# Tuning a nanobody against a Halobacterial output domain-containing protein

The target was a Halobacterial output domain-containing protein from unclassified Halobacteriales.

Target sequence: MSQSTTIRMSEFDVEGTEPLSRTIYGAVAEAKGVDPLDLAPLAQVIDCDSLDKFVAQSSDNVTFSIQFEYAGCRVTITETEISIDPKEDS

Starting nanobody, numbered sequentially along the chain: QVQLVESGGGLVQAGGSLRLSCAASGFISDSDPMGWYRQAPGKEREFVAAIVASINATYYADSVKGRFTISRDNAKNTVYLQMNSLKPEDTAVYYCAVTSSYRNDDPSEYSYWGQGTQVTVSS

However plausible they seem, all structures and binding effects described here were computed, not measured.

## Step 1: I55P and D105G

The binder's Ile55, in CDR2, lay against target Ile46, Ser50, Leu51, Phe54 and Ile66, while Asp105, in CDR3, hydrogen-bonded to target Ser59. Replacing them with proline and glycine was predicted to be very harmful. No reliable pose emerged. Proline may have distorted the loop and left a largely hydrophobic patch poorly filled.

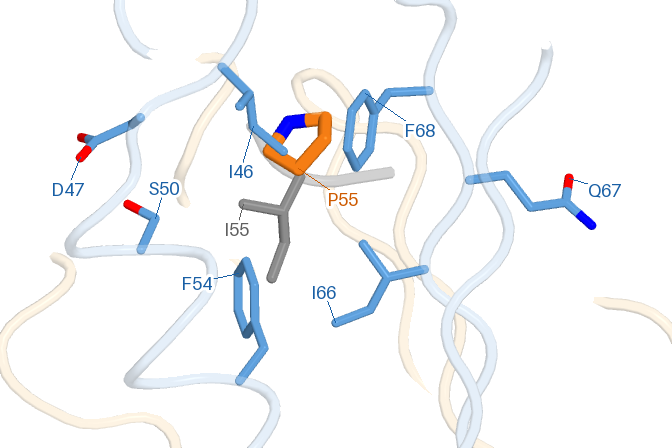
I55P near target Ile46, Phe54 and Ile66, with the old side chain gray, the new one orange and target residues blue. The close-ups each come from a single predicted structure, whose polar contacts are dashed; the discussion ignores those that don't recur across predictions.

## Step 2: N56L and A57L

Both changes introduced leucine into CDR2, where Asn56 hydrogen-bonded to the backbone of target Gln67 and Ala57 touched target Phe54 and Ile66. The modelled interface deteriorated, and its geometry became uncertain. Leucine cannot make asparagine's side-chain bond and may have crowded the space that alanine occupied.

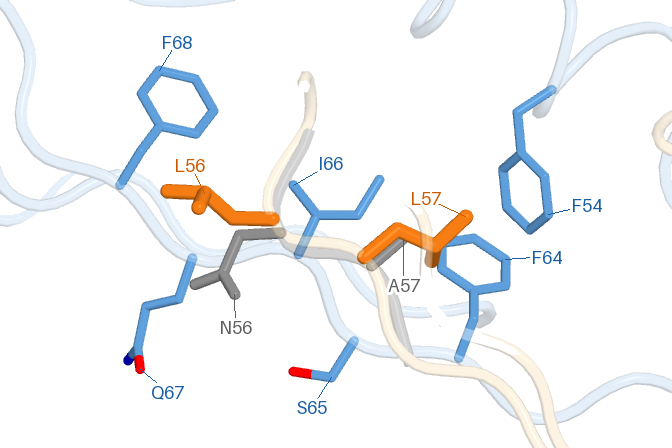
N56L and A57L beside target Phe54, Ile66 and Gln67.

## Step 3: D105G

This step removed only the Asp105 side chain, the partner of target Ser59. The change was predicted to be damaging and left no dependable pose. A lost hydrogen bond or a looser CDR3 could account for it. The penalty was smaller than in step 1, suggesting that proline had added harm there.

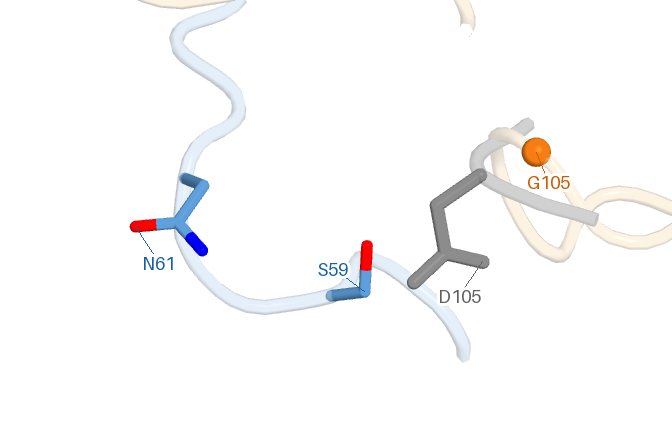
D105G near target Ser59 and Asn61.

## Step 4: A57V and R103I

Valine replaced the binder's Ala57, next to target Phe54 and Ile66, and isoleucine replaced Arg103 in CDR3, which grazed target Gln57. The pair was predicted to be severely damaging. The binder could not be placed with confidence. Branching at position 57 may have caused crowding, although neither change was tested alone.

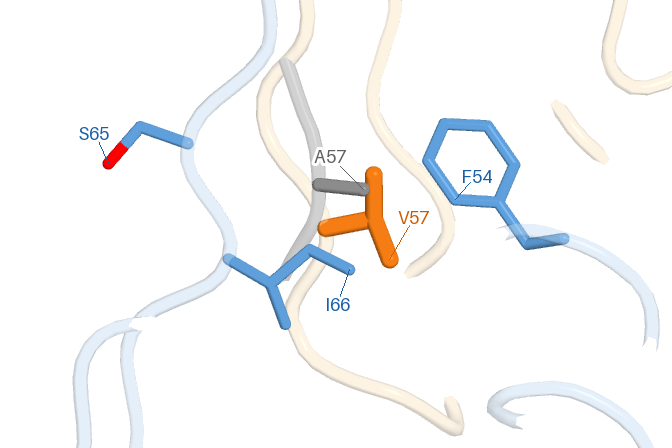
A57V beside target Phe54, Ser65 and Ile66.

## Step 5: T99S and N104T

In CDR3, Thr99 had no stable contact with the target, and Asn104 only brushed target Ser59 and Val62. These changes were predicted to be helpful, and both entered the working design. Ser99 still made no steady contact, and Thr104 touched Val62 only lightly, so the contacts did not explain the gain.

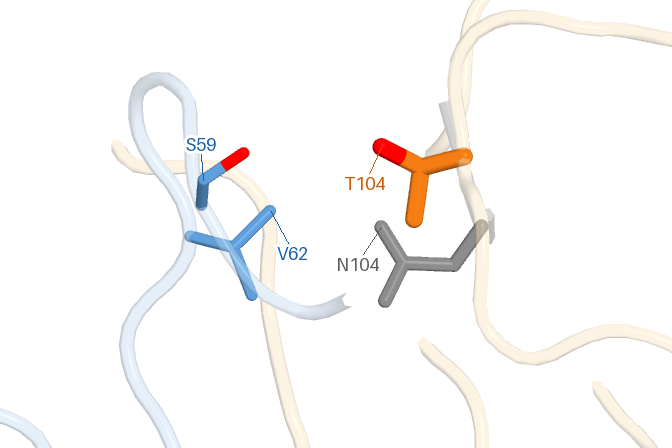
N104T near target Ser59 and Val62.

## Step 6: Y59F and R103L

The binder's Tyr59, in CDR2, rested on target Phe54, Val62 and Phe64, while Arg103 skimmed target Gln57. Phenylalanine and leucine in their places were predicted to be tolerated, but offered no clear gain and were not kept. The new ring retained the same partners, and Leu103 settled against Gln57. Tyrosine's hydroxyl therefore seemed dispensable on this nonpolar surface.

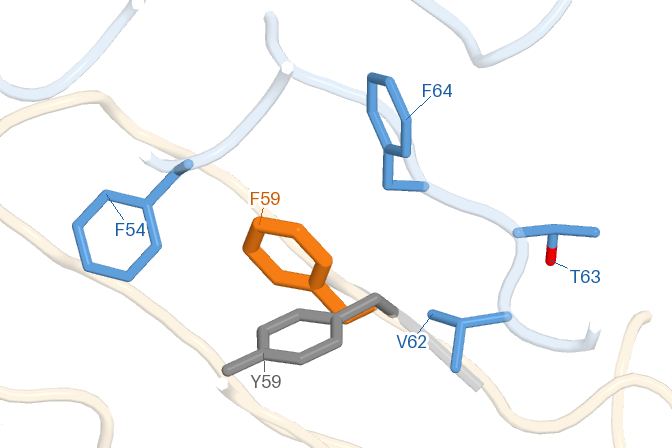
Y59F against target Phe54, Val62 and Phe64.

## Step 7: I55Y

In the working design, Ile55 nestled against target Ile46, Ser50 and Phe54. With tyrosine there, the modelled interface deteriorated sharply. No convincing pose remained, probably because a long, rigid ring with a polar tip fitted badly where a compact aliphatic group had sat.

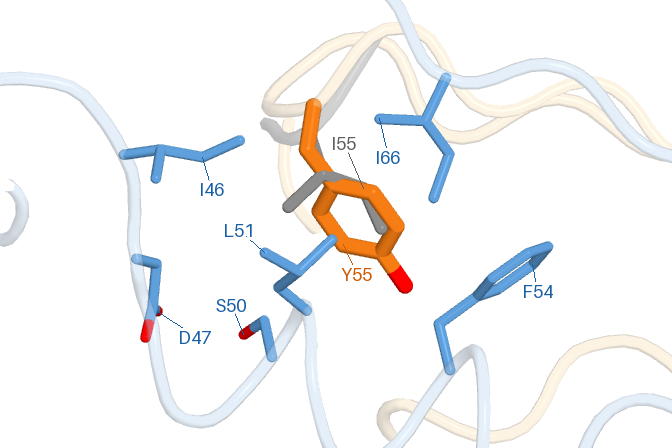
I55Y, overlaid on the earlier design's pose, among target Ile46, Ser50, Leu51 and Phe54.

## Step 8: S54Y and Y102K

The binder's Ser54, in CDR2, lightly touched target Ile46. Tyr102, in CDR3, lay across the target helix at Lys53, Phe54 and Gln57, with a backbone hydrogen bond to Gln57. The two substitutions were predicted to be highly damaging, and the pose was unresolved. Lysine gave up the ring and may have been repelled by Lys53, while tyrosine may have overfilled serine's place.

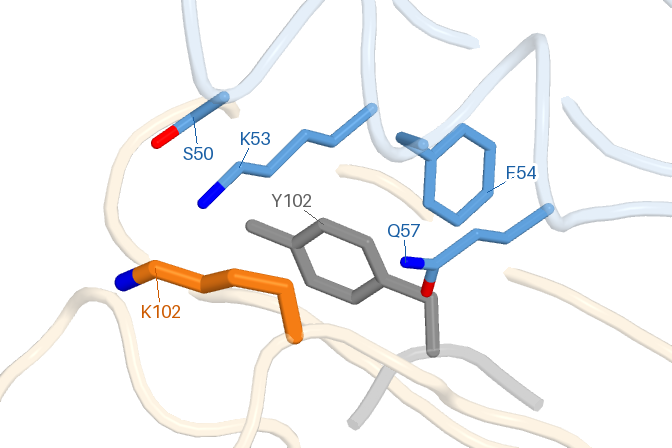
Y102K, overlaid on the earlier design's pose, beside target Lys53, Phe54 and Gln57.

## Step 9: Y59H

Histidine replaced the binder's Tyr59 over target Phe54, Val62 and Phe64. This was predicted to be harmful. His59 hydrogen-bonded to the backbone of target Thr63 but lost Phe54. The framework also loosened: Phe47 left target Val62, and Tyr60 and Lys65 lost their contacts with Thr63. A smaller, more polar ring apparently anchored this region less well.

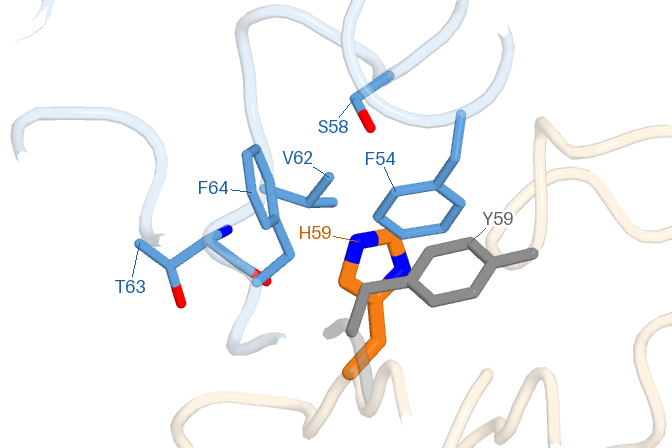
Y59H near target Phe54, Val62, Thr63 and Phe64.

## Step 10: N56D and Y102I

Aspartate replaced Asn56, which bonded to the backbone of target Gln67, and isoleucine replaced Tyr102, which covered target Lys53, Phe54 and Gln57. The modelled interface deteriorated greatly, with no trustworthy pose. Aspartate lacks asparagine's donor group and adds negative charge against an acidic protein, while isoleucine probably covered less of the helix.

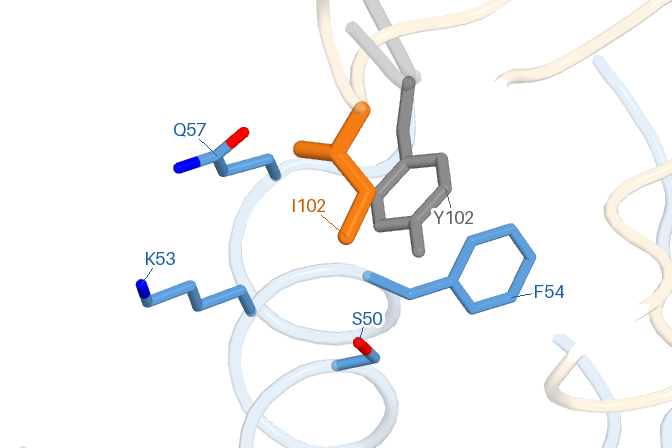
Y102I beside target Ser50, Lys53, Phe54 and Gln57.

## Step 11: I55M and Y102V

Both sites faced the target helix: Ile55 touched Ser50, Phe54 and nearby Ile46, and Tyr102 spanned Lys53, Phe54 and Gln57. Methionine and valine together were predicted to be very harmful. Met55 reached target Leu51 and Ile66 but left Ser50, and Val102 lost Gln57 altogether. The binder's Ala57 also slipped off Phe54. Reduced helix coverage plausibly outweighed the gains, which included a salt bridge from framework Lys65 to target Glu79.

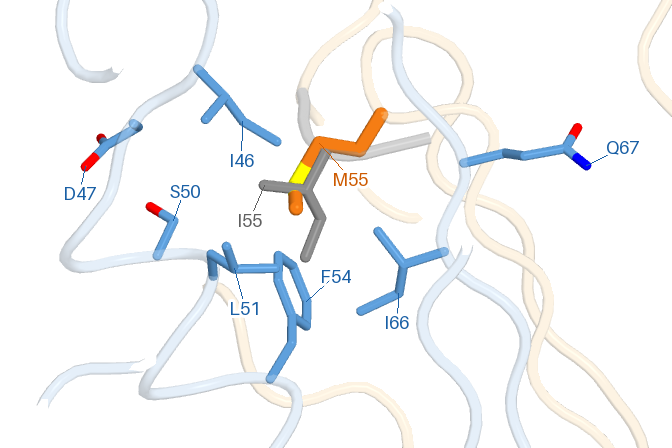
I55M among target Ile46, Leu51, Phe54 and Ile66.

## Step 12: N56F and T58R

In CDR2, Asn56 bonded to the backbone of target Gln67, and Thr58 paired backbone to backbone with target Ser65. With phenylalanine and arginine, the modelled interface improved, and both were carried forward. Phe56 exchanged the hydrogen bond for packing against target Ile46 and Phe68, while Arg58 preserved the backbone pairing. The binder's Ser31 and Ile55 also engaged target Asp47. Added hydrophobic burial was a likely benefit, though arginine's charge may also have suited the acidic target.

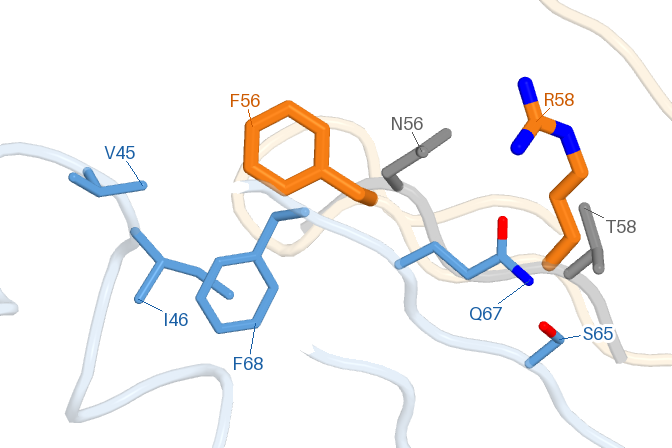
N56F and T58R near target Ile46, Ser65, Gln67 and Phe68.

## Step 13: P33A

Pro33, in CDR1, had no steady contact with the target. Alanine there was predicted to be advantageous and joined the working design. It made no steady contact either, but in CDR3, Ser100 gained a backbone hydrogen bond to target Lys53 and Arg103 packed against target Gln57. Removing proline's constraint may have let neighbouring loops settle more closely.

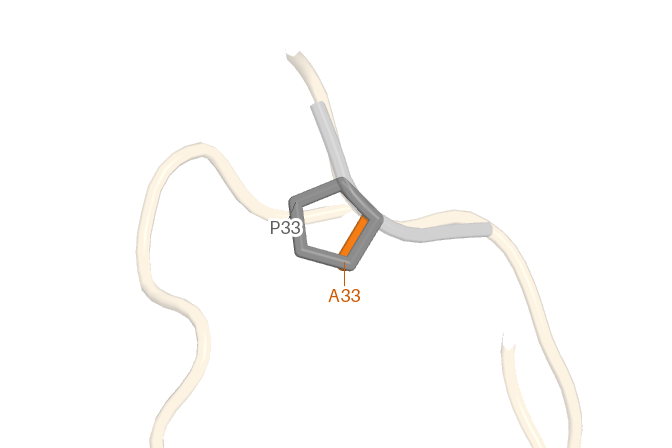
P33A, with no target residue near enough to be drawn.

## Step 14: F56N and Y102G

Phe56, resting on target Ile46 and Phe68, reverted to asparagine. Tyr102, now covering target Ser50, Lys53, Phe54 and Gln57, became glycine. The combination was predicted to be severely damaging. Asn56 recovered its bond to target Gln67, and Asp105 its bond to target Ser59, but Gly102 scarcely reached Gln57. The binder's Ser31 and Ser54 also lost their hydrogen bonds. Polar contacts apparently could not replace the aromatic packing.

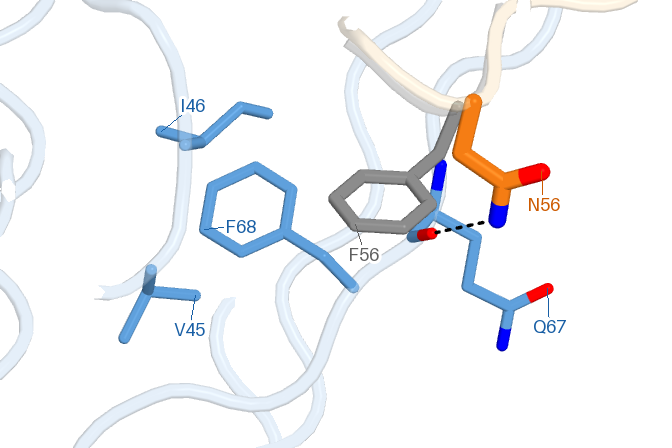
F56N near target Ile46, Gln67 and Phe68.

## Step 15: S31T and S54D

Ser31, in CDR1, hydrogen-bonded to target Asp47 and Ser50, while the binder's Ser54 paired with the Asp47 backbone. Threonine and aspartate were predicted to be very harmful, and no credible pose was found. Asp54 may have been repelled by Asp47, and threonine's extra methyl may have disturbed the neighbouring bonds.

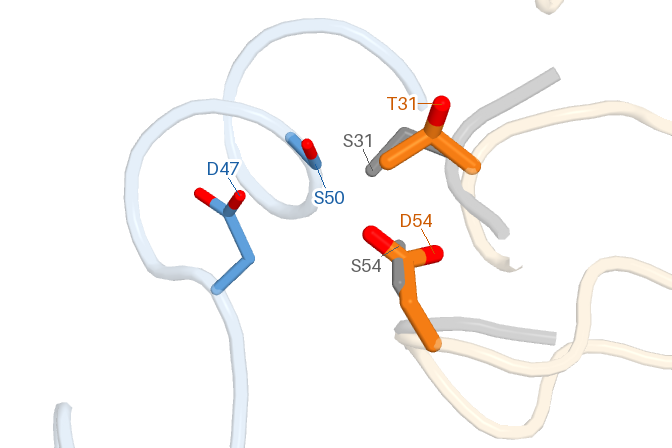
S31T and S54D beside target Asp47 and Ser50.

## Step 16: A57I and Y59S

The binder's Ala57 touched target Phe54 and Ile66, and its Tyr59 lay on target Phe54, Val62 and Phe64. With isoleucine and serine, the modelled interface deteriorated markedly and lost its defined pose. The pair probably added bulk where room was scarce and removed it where a ring had covered hydrophobic surface.

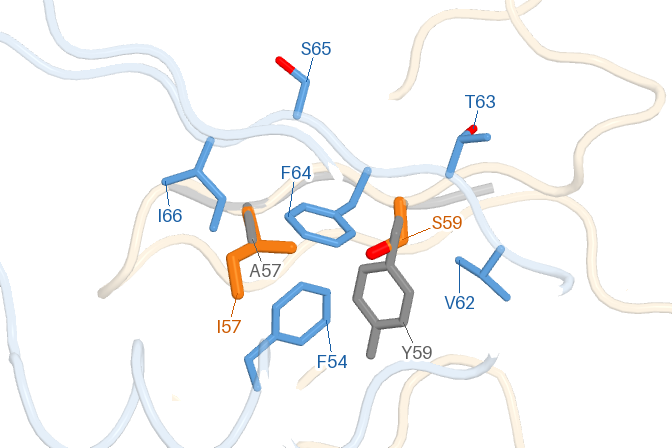
A57I and Y59S near target Phe54, Val62, Phe64 and Ile66.

## Step 17: I55N and F56M

Ile55 contacted target Ile46, Asp47, Ser50, Leu51 and Phe54, and Phe56 leaned on target Ile46 and Phe68. Asparagine and methionine were predicted to be highly damaging. The binder's placement became doubtful. A polar amide was likely a poor match for this hydrophobic patch, and flexible methionine may not have replaced the flat ring.

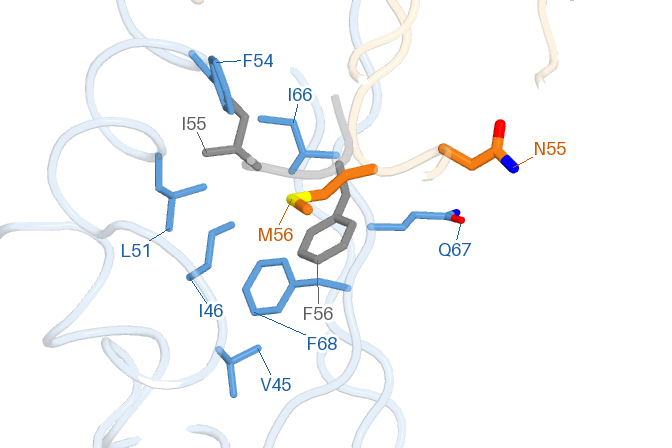
I55N and F56M among target Ile46, Leu51, Phe54 and Phe68.

## Step 18: S54H and F56Y

Histidine replaced Ser54, the backbone partner of target Asp47, and tyrosine replaced Phe56, beside target Ile46 and Phe68. The changes were predicted to be strongly harmful. Tyr56 kept that packing and bonded to the backbone of target Val45. His54 pressed against target Asp47 and Ser50 and bonded to Ser50, but the backbone pairing and the bonds from the binder's Ser31 disappeared. Histidine may have displaced a better arrangement, although tyrosine could have contributed.

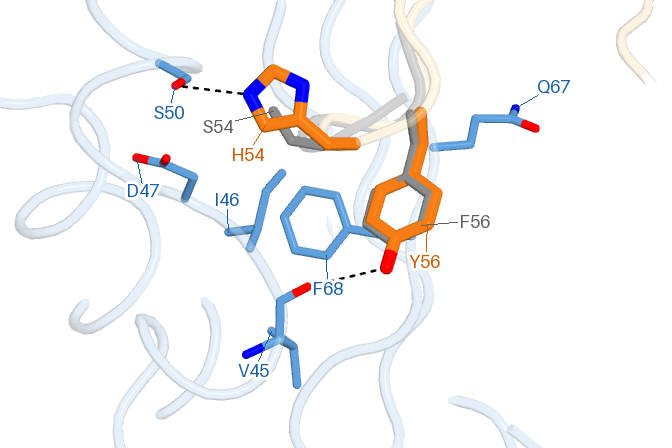
S54H and F56Y near target Val45, Ile46, Asp47, Ser50 and Phe68.

## Step 19: S31Y and S54V

The binder's Ser31 bonded to target Asp47 and Ser50, and its Ser54 to the Asp47 backbone. With tyrosine and valine in their places, the modelled interface deteriorated steeply. Tyr31 held only Asp47, and Val54 made glancing contacts without the backbone bond. Farther away, the binder's Asp62 and Ser100 lost their bonds to target Thr63 and Lys53. The larger side chains probably prevented a close approach.

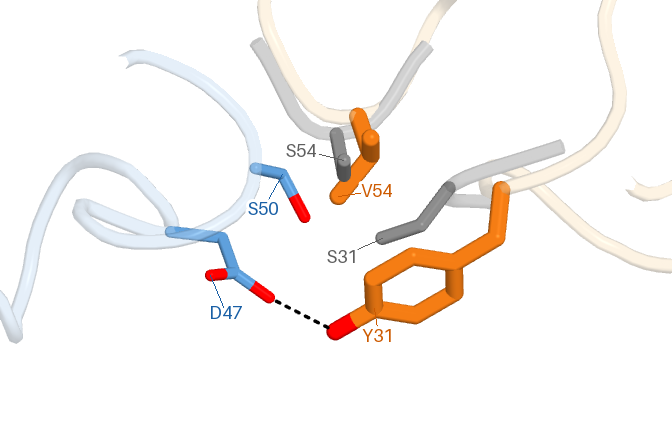
S31Y and S54V beside target Asp47 and Ser50.

## The final design

The best design came from step 13 and carried P33A, N56F, T58R, T99S and N104T. Its predicted binding was far better than that of the starting nanobody, and its interface was modelled with confidence.

Final sequence: QVQLVESGGGLVQAGGSLRLSCAASGFISDSDAMGWYRQAPGKEREFVAAIVASIFARYYADSVKGRFTISRDNAKNTVYLQMNSLKPEDTAVYYCAVSSSYRTDDPSEYSYWGQGTQVTVSS

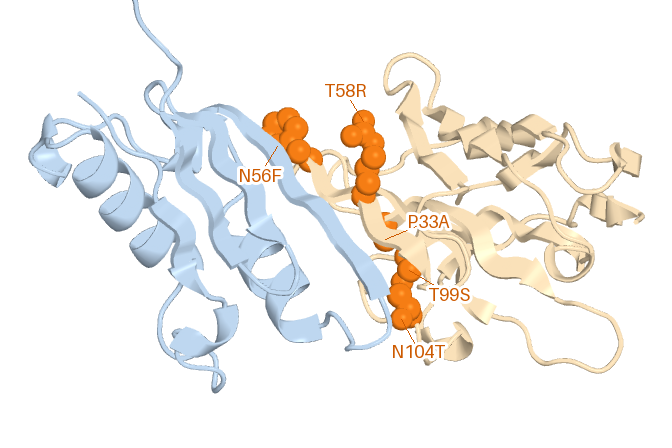
The final complex, with the target pale blue, the binder pale orange and the side chains that differ from the start as orange spheres.

## What the predictions favor against this target

The predictions favored hydrophobic coverage of target Phe54 and its surroundings. On the binder, this meant compact, aliphatic Ile55, phenylalanine at 56 reaching toward target Ile46 and Phe68, a small Ala57, tyrosine or phenylalanine at 59, and Tyr102 across the helix.

Polar contacts bordered this core. Small serines at binder positions 31 and 54 engaged target Asp47, while the backbones of Arg58 and Tyr60 paired with the target strand at Ser65 and Thr63. Alanine at 33 and the Ser99 and Thr104 pair were also favored, despite little direct contact.

The predictions argued against tyrosine at binder position 55, histidine at 59 and glycine at 105, each tested alone. Paired changes gave less certain warnings against larger residues at 31, 54 or 57, proline or asparagine at 55, added negative charge at 54 or 56, and loss of the ring at 102. New hydrogen bonds were generally a poor trade when they came with the loss of existing packing.